Client: The target is the DUF7718 domain-containing protein from a Chloroflexota bacterium.

Target sequence: MTETTYIIDLTPGGENRYRHHHVLEKNKLVEFRLQYEAYLDGKWHAVARYDSFHGFAHRDVMHPDGTETKTVFQNWDYHQVLTFGERDLKQNWVTYRRAYERELNQWKQRRKDKR

Starting binder: QVSFSSEEEKEEQLFQLLSLLFEVQQQFGDPDDIDEEDLAILYEKFESYLKNFSKEEVDAFLKSVLGEESYKIEKNVYKKLIKKLKKWKKKQ

This is the structural model for those sequences.
Amino acid sequence: MTETTYIIDLTPGGENRYRHHHVLEKNKLVEFRLQYEAYLDGKWHAVARYDSFHGFAHRDVMHPDGTETKTVFQNWDYHQVLTFGERDLKQNWVTYRRAYERELNQWKQRRKDKR
Amino acid sequence: QVSFSSEEEKEEQLFQLLSLLFEVQQQFGDPDDIDEEDLAILYEKFESYLKNFSKEEVDAFLKSVLGEESYKIEKNVYKKLIKKLKKWKKKQ
């Protein structure tokens, strides 16, 4: 059983990072968790994640209101989803960040209006 | 007629298409909100896929990867996007 965990800074400023975790058992991928994280408003936010947590591979897109949008990869094996997800997060994190930032600003405005 | 492992190339293109569909949804949300300037950029990104794959081939791919609810969402996004891109192209 082999466990691999690491973090990669996606930009020199250290405000965007890719978090990687996976477990191999007899050269078979049995568990993984890939996450893009953004430093926003003085703290780290989980923005997008691919993982096997519920016993099936899925992508979660996090929203500032605490909800998640889930995409289920019912018919790909874990290795296919890990490979796809790693490439997606490393290549497309800017798009994920920008969408999250737009929603965060909208969420903050709604909270201000209620006060 | 030259092709590198055309089956492997088609599979890779379909993986890239899925990634591109995710990118479009993150950037624009509803395809109906995409303006003409962005449609021009997206058309260049989607042009090869439109040439190389029928609607039925993309549908079969999405179905072969995604659970039923996720498949329905991505199929609808693709359908709307391709309709807008083709309409935009006719105007050019």

Consultant: All structures and binding effects here are predictions rather than measurements, and they may be mistaken.

Client: What happens with p.Ser19Ala and p.Gly67Ser in the binder?

Consultant: Predicted affinity is about unchanged, so the starting binder remains the working design. In helix 1, Ala19 still touches the target's Phe84 but lacks the hydroxyl of serine, and the hydrogen bond to target Asn92 goes. In the loop after helix 3, Ser67 keeps glycine's backbone bond with target Val72 and adds packing against Val72 and Gln74. The effects may cancel, or both may be small.

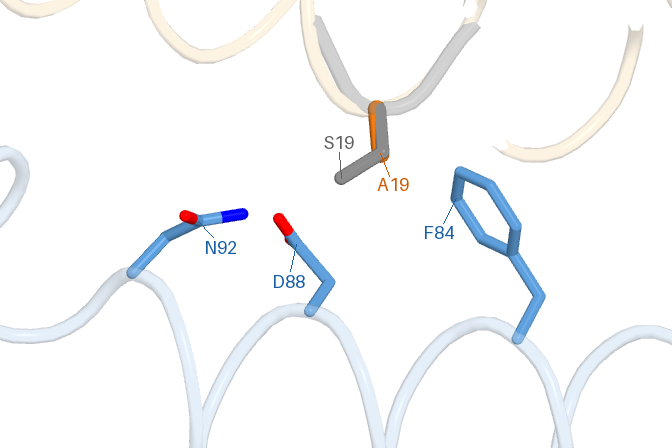
The p.Ser19Ala swap, with the old side chain in gray, the new one in orange, and target Phe84, Asp88 and Asn92 in blue. Dashes in these pictures mark polar contacts in a single prediction; the text counts only contacts that most of the models share.

Client: What about p.Glu12Asp?

Consultant: That is a predicted loss, and Glu12 stays. This helix 1 glutamate forms a salt bridge with the target's Arg87, whereas aspartate finds no lasting partner. The charge is the same, so the likely problem is reach: aspartate is one methylene shorter.

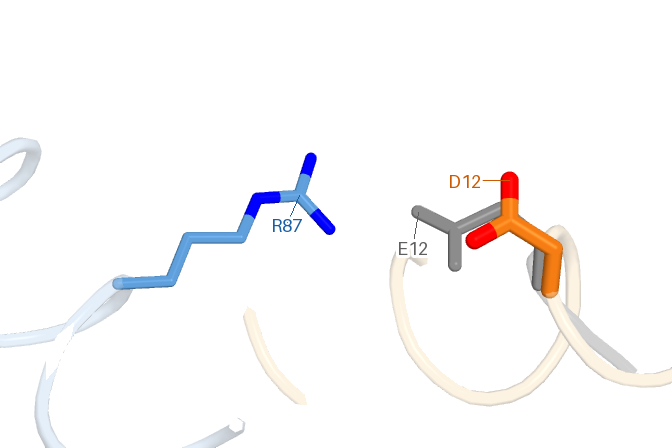
The p.Glu12Asp swap beside target Arg87.

Client: How do p.Gln26Tyr and p.Leu66Val fare together?

Consultant: They are predicted to destabilize the complex severely, and neither is kept. In the working design, Gln26 of helix 1 lies against target Thr95 and Tyr96 and has a backbone hydrogen bond with Arg102, while the binder's loop residue Leu66 rests on target Phe73. The variant cannot be placed reliably on the target. Tyrosine might crowd the target helix, or valine might be too short, but the pair cannot separate these ideas.

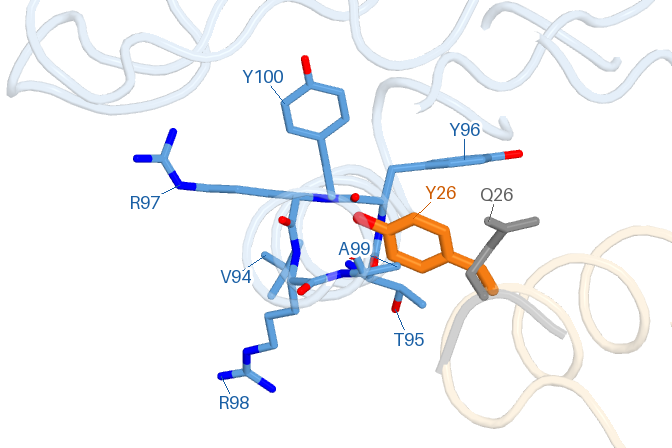
The p.Gln26Tyr swap, overlaid on the working design's pose, near target Thr95, Tyr96 and Ala99.

Client: And p.Gln26Ala with p.Gly67Ser?

Consultant: Predicted affinity falls sharply, so both are dropped. Again no trustworthy bound arrangement emerges, leaving no new contacts to inspect. Alanine removes most of the side chain that meets target Thr95 and Tyr96, and serine restricts a loop position where glycine is flexible. Either could contribute, as could their combination.

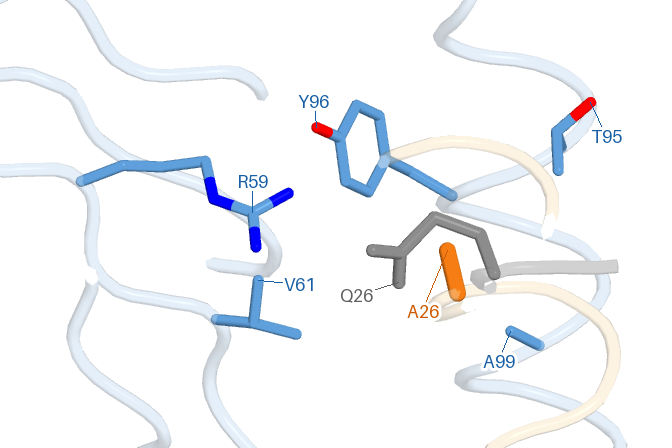
The p.Gln26Ala swap among target Arg59, Val61, Thr95 and Tyr96.

Client: Suppose p.Gln26Ala comes with p.Ser64Glu instead?

Consultant: This design underperforms badly in silico and is set aside. Ala26 keeps target Tyr96 and the backbone bond with Arg102, but loses Thr95. In helix 3, Glu64 gains a backbone hydrogen bond with target Asn75, which serine only grazes, while binder Lys63 and Val65 lose theirs to that residue. Binder Ser19 also picks up a bond to target Asp88. The rearrangement around Asn75 may be costly, though neither swap can be singled out.

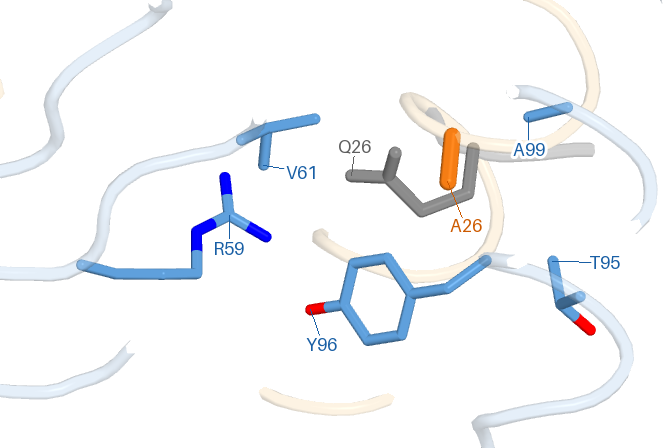
The p.Gln26Ala swap with target Thr95, Tyr96 and Ala99.

Client: What does p.Glu12Arg do?

Consultant: It brings a large predicted loss, so glutamate is retained. The salt bridge with target Arg87 disappears, and binder Val65 also loses its packing against target Phe73. Arginine puts a positive charge near another, and repulsion could explain why it fares worse than aspartate, which also loses the bridge.

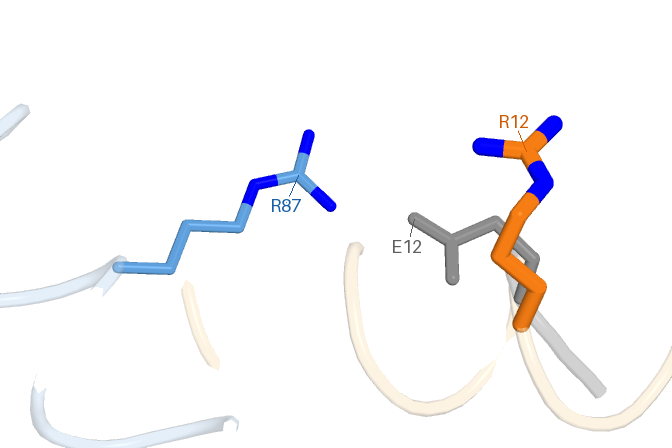
The p.Glu12Arg swap beside target Arg87.

Client: How about p.Leu66Phe?

Consultant: Predicted affinity rises, and this becomes the working design. Leucine touches only Phe73 on the target. Phenylalanine keeps that contact, reaches Thr71 and adds a backbone hydrogen bond with Asn75, although binder Phe22 gives up its own contact with Thr71. The broad aromatic ring probably covers this junction of target strand and loop more fully.

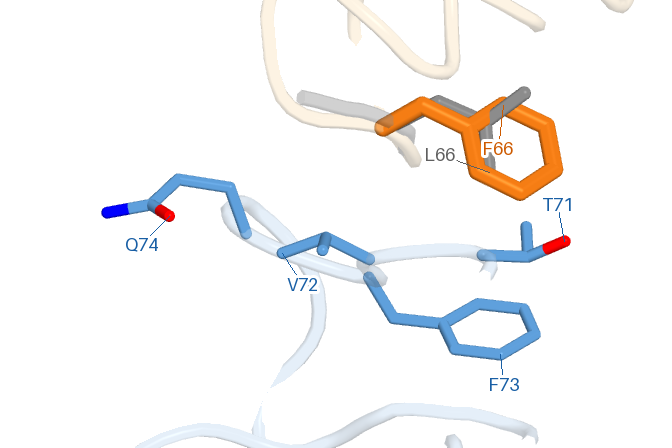
The p.Leu66Phe swap with target Thr71, Val72, Phe73 and Gln74.

Client: What comes of p.Lys45Arg plus p.Gly67Ser?

Consultant: The pair is predicted to stabilize the complex, and both join the working design. Position 45, in helix 2, has no persistent contact with the target as either lysine or arginine. Ser67 preserves the backbone bond with target Val72 and adds packing against Val72 and Gln74. That is the visible change, but Ser67 gives no gain in its earlier pairings, so an indirect contribution from Arg45 remains possible.

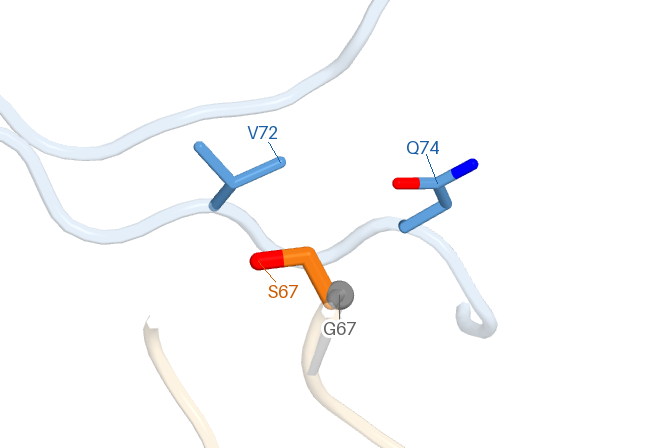
The p.Gly67Ser swap beside target Val72 and Gln74.

Client: And p.Phe61Val together with p.Phe66Ile?

Consultant: Predicted affinity drops steeply, and both phenylalanines stay. In the working design, Phe61 of helix 3 sits against target Trp76, and Phe66 covers target Thr71 and Phe73. With smaller, beta-branched residues at both positions, the binder has no dependable placement. Lost aromatic packing is a reasonable inference, though each ring's share is unknown.

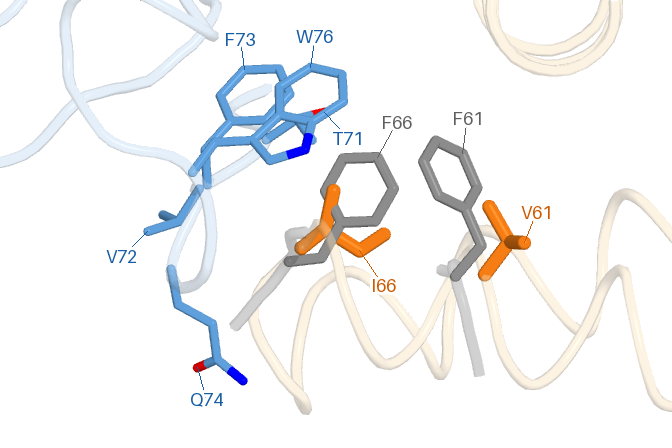
The p.Phe66Ile and p.Phe61Val swaps with target Thr71, Phe73 and Trp76.

Client: What is the effect of p.Ser70Asn?

Consultant: It is predicted to destabilize the complex greatly and is not adopted. Ser70, in helix 4, touches target Thr71 and hydrogen-bonds to the backbone of Val72. Asparagine keeps both interactions and adds a bond to the backbone of target Lys70, so the contacts do not explain the loss.

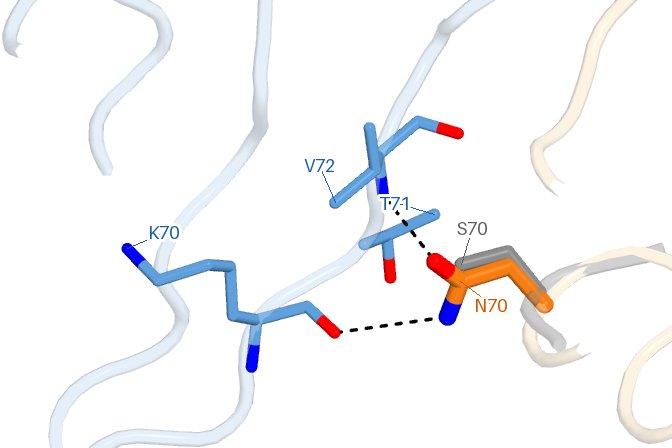
The p.Ser70Asn swap with target Lys70, Thr71 and Val72.

Client: How does p.Glu23Ala compare?

Consultant: It performs about equally in silico, and the working design keeps Glu23. Either residue at this helix 1 position only brushes target Asn92 and Thr95, which suggests that the carboxylate contributes little here.

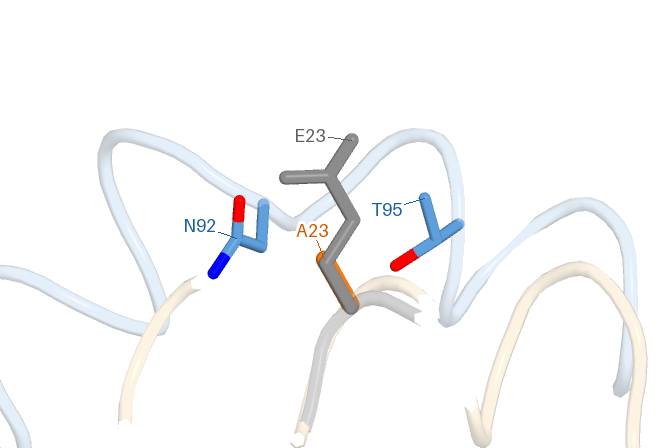
The p.Glu23Ala swap near target Asn92 and Thr95.

Client: What about p.Ser19Ile with p.Lys63Phe?

Consultant: That is a predicted gain, and both are carried into the working design. Like serine, Ile19 touches target Phe84, but it also lies against Arg87, and its hydrogen bond with Asn92 now involves backbone. In helix 3, Phe63 makes the same backbone bond with target Asn75 as lysine. Binder Leu18 loses contact with target Trp76. Extra nonpolar surface at position 19 is a plausible reason, though Phe63 may contribute too.

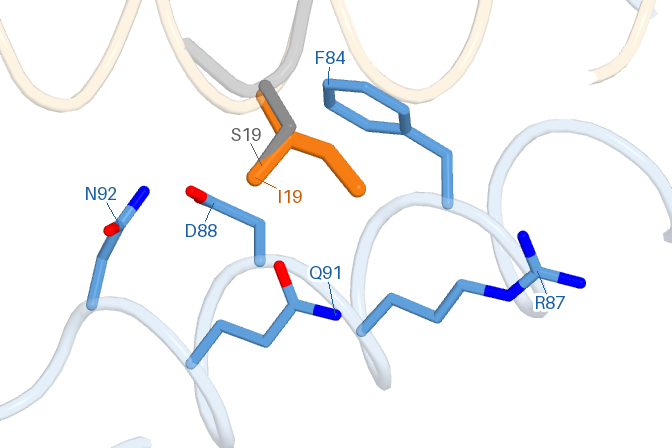
The p.Ser19Ile swap among target Phe84, Arg87, Asp88 and Asn92.

Client: What happens with p.Ile19Ala?

Consultant: Predicted affinity falls, so Ile19 stays. Alanine retains target Phe84 but loses both Arg87 and the bond with Asn92, and the return of binder Leu18 to target Trp76 does not appear to compensate. This single swap supports a role for isoleucine's bulk, without settling what Phe63 adds.

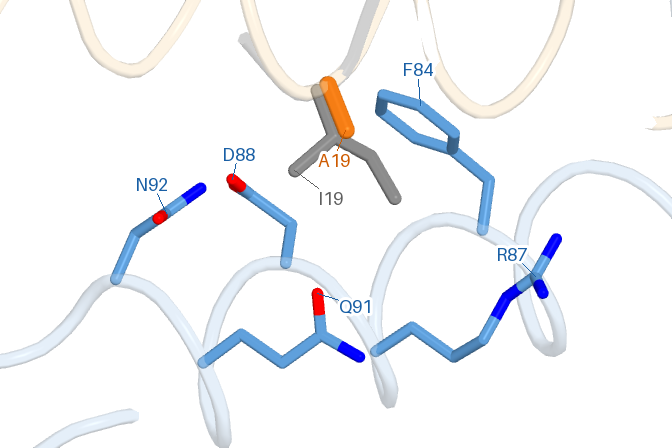
The p.Ile19Ala swap with target Phe84, Arg87 and Asn92.

Client: And p.Ile41Glu combined with p.Ser70Asn?

Consultant: The design underperforms in silico, and neither swap is kept. Position 41, in helix 2, has no regular target partner before or after. Asn70 keeps serine's bond to the backbone of target Val72 and touches Thr71, which Ser70 no longer does in the working design. These contacts offer no clear cause for the loss.

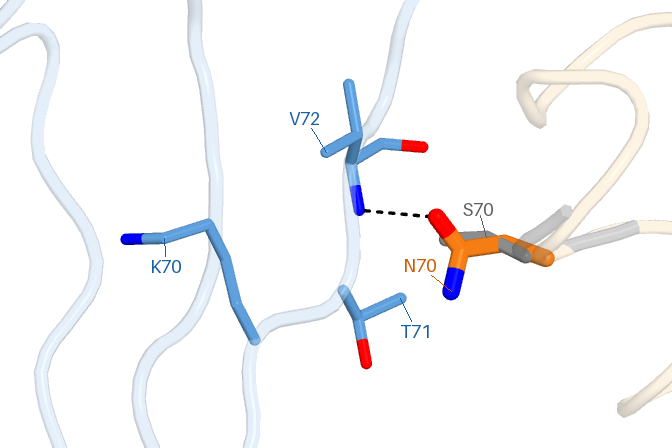
The p.Ser70Asn swap beside target Lys70, Thr71 and Val72.

Client: What does p.Ser70Asn do alone in this working design?

Consultant: It gives a large predicted loss, and Ser70 remains. Serine bonds to the backbone of target Val72, whereas the variant's position on the target is too uncertain to assign contacts. Every design with Asn70 loses ground, so a small hydroxyl side chain may fit beside this strand better than a longer amide.

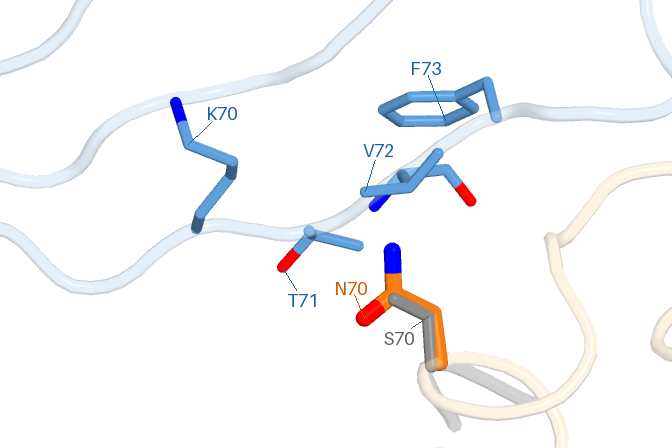
The p.Ser70Asn swap, overlaid on the working design's pose, with target Lys70, Thr71, Val72 and Phe73.

Client: How does p.Gln26Ala fare by itself?

Consultant: Predicted affinity holds roughly level, and the working design keeps Gln26. Alanine still touches target Tyr96 but loses Thr95 and the backbone bond with Arg102, so those contacts seem dispensable here. The earlier heavy losses with Ala26 may therefore depend on its partner swaps, or on the starting binder being less tolerant.

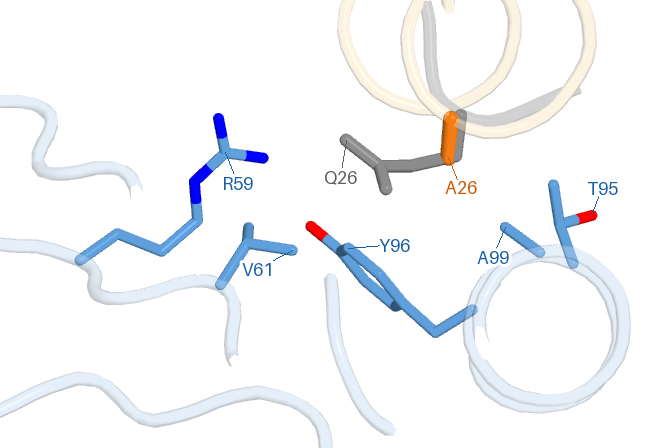
The p.Gln26Ala swap near target Val61, Thr95, Tyr96 and Ala99.

Client: And p.Phe66Leu?

Consultant: It is predicted to destabilize the complex markedly, so Phe66 stays. Leucine keeps target Phe73 but gives up Thr71 and the backbone bond with Asn75, exactly the contacts that phenylalanine introduces. Single swaps in both directions thus favor the aromatic ring.

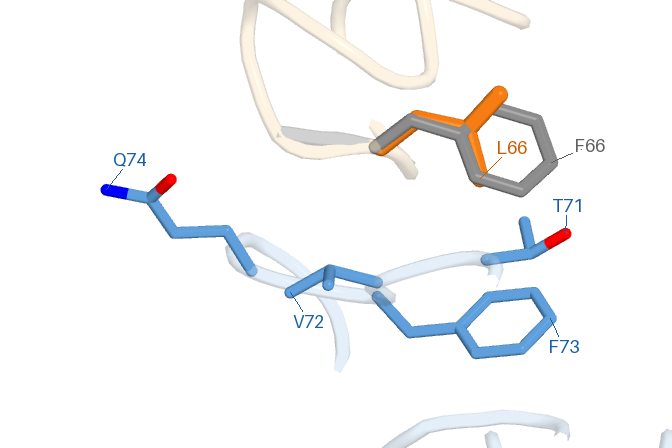
The p.Phe66Leu swap with target Thr71, Val72, Phe73 and Gln74.

Client: Which design is best overall?

Consultant: It is the working design carrying p.Ser19Ile, p.Lys45Arg, p.Lys63Phe, p.Leu66Phe and p.Gly67Ser. It far outperforms the starting binder in silico, and its interface is predicted with confidence.

Its sequence is: QVSFSSEEEKEEQLFQLLILLFEVQQQFGDPDDIDEEDLAILYERFESYLKNFSKEEVDAFLFSVFSEESYKIEKNVYKKLIKKLKKWKKKQ

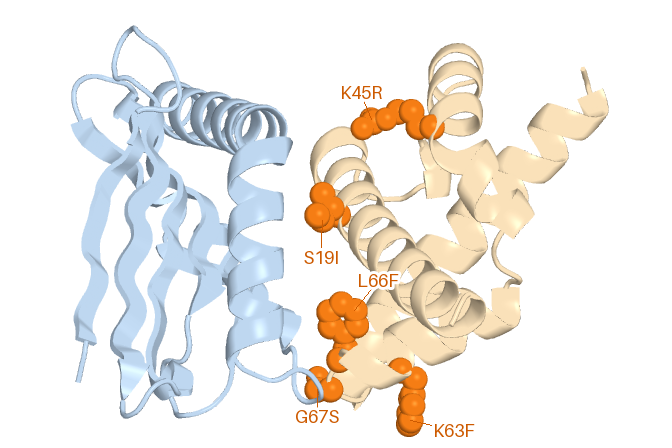
The whole final complex, with the target in pale blue, the binder in pale orange, and side chains that differ from the start as orange spheres.

Client: What does this target want from a binder?

Consultant: The predictions favor nonpolar packing on the target's Phe73, Trp76 and Phe84, bordered by well-placed polar contacts. In binder helix 1, Phe15, Leu18, Ile19 and Phe22 gather around target Phe84, with isoleucine preferred over alanine at 19. Position 12 favors glutamate, which has both the charge and the length to pair with target Arg87. Binder positions 23 and 26 each tolerate alanine as a single swap, although paired swaps involving 26 in the starting binder fare poorly.

Further along the binder, Phe61 and Val65 meet target Trp76, and Phe63, Val65, Phe66 and Ser67 make backbone hydrogen bonds along the target stretch from Val72 to Asn75. The clearest preferences here are phenylalanine at binder position 66, spanning target Thr71 and Phe73, and a small serine at binder position 70. Support for binder Arg45, Phe63 and Ser67 comes only from paired swaps. The predictions argue against shortening Glu12 or reversing its charge, placing asparagine at 70, and trading aromatic rings for smaller aliphatic side chains, whether at 66 alone or at 61 and 66 together.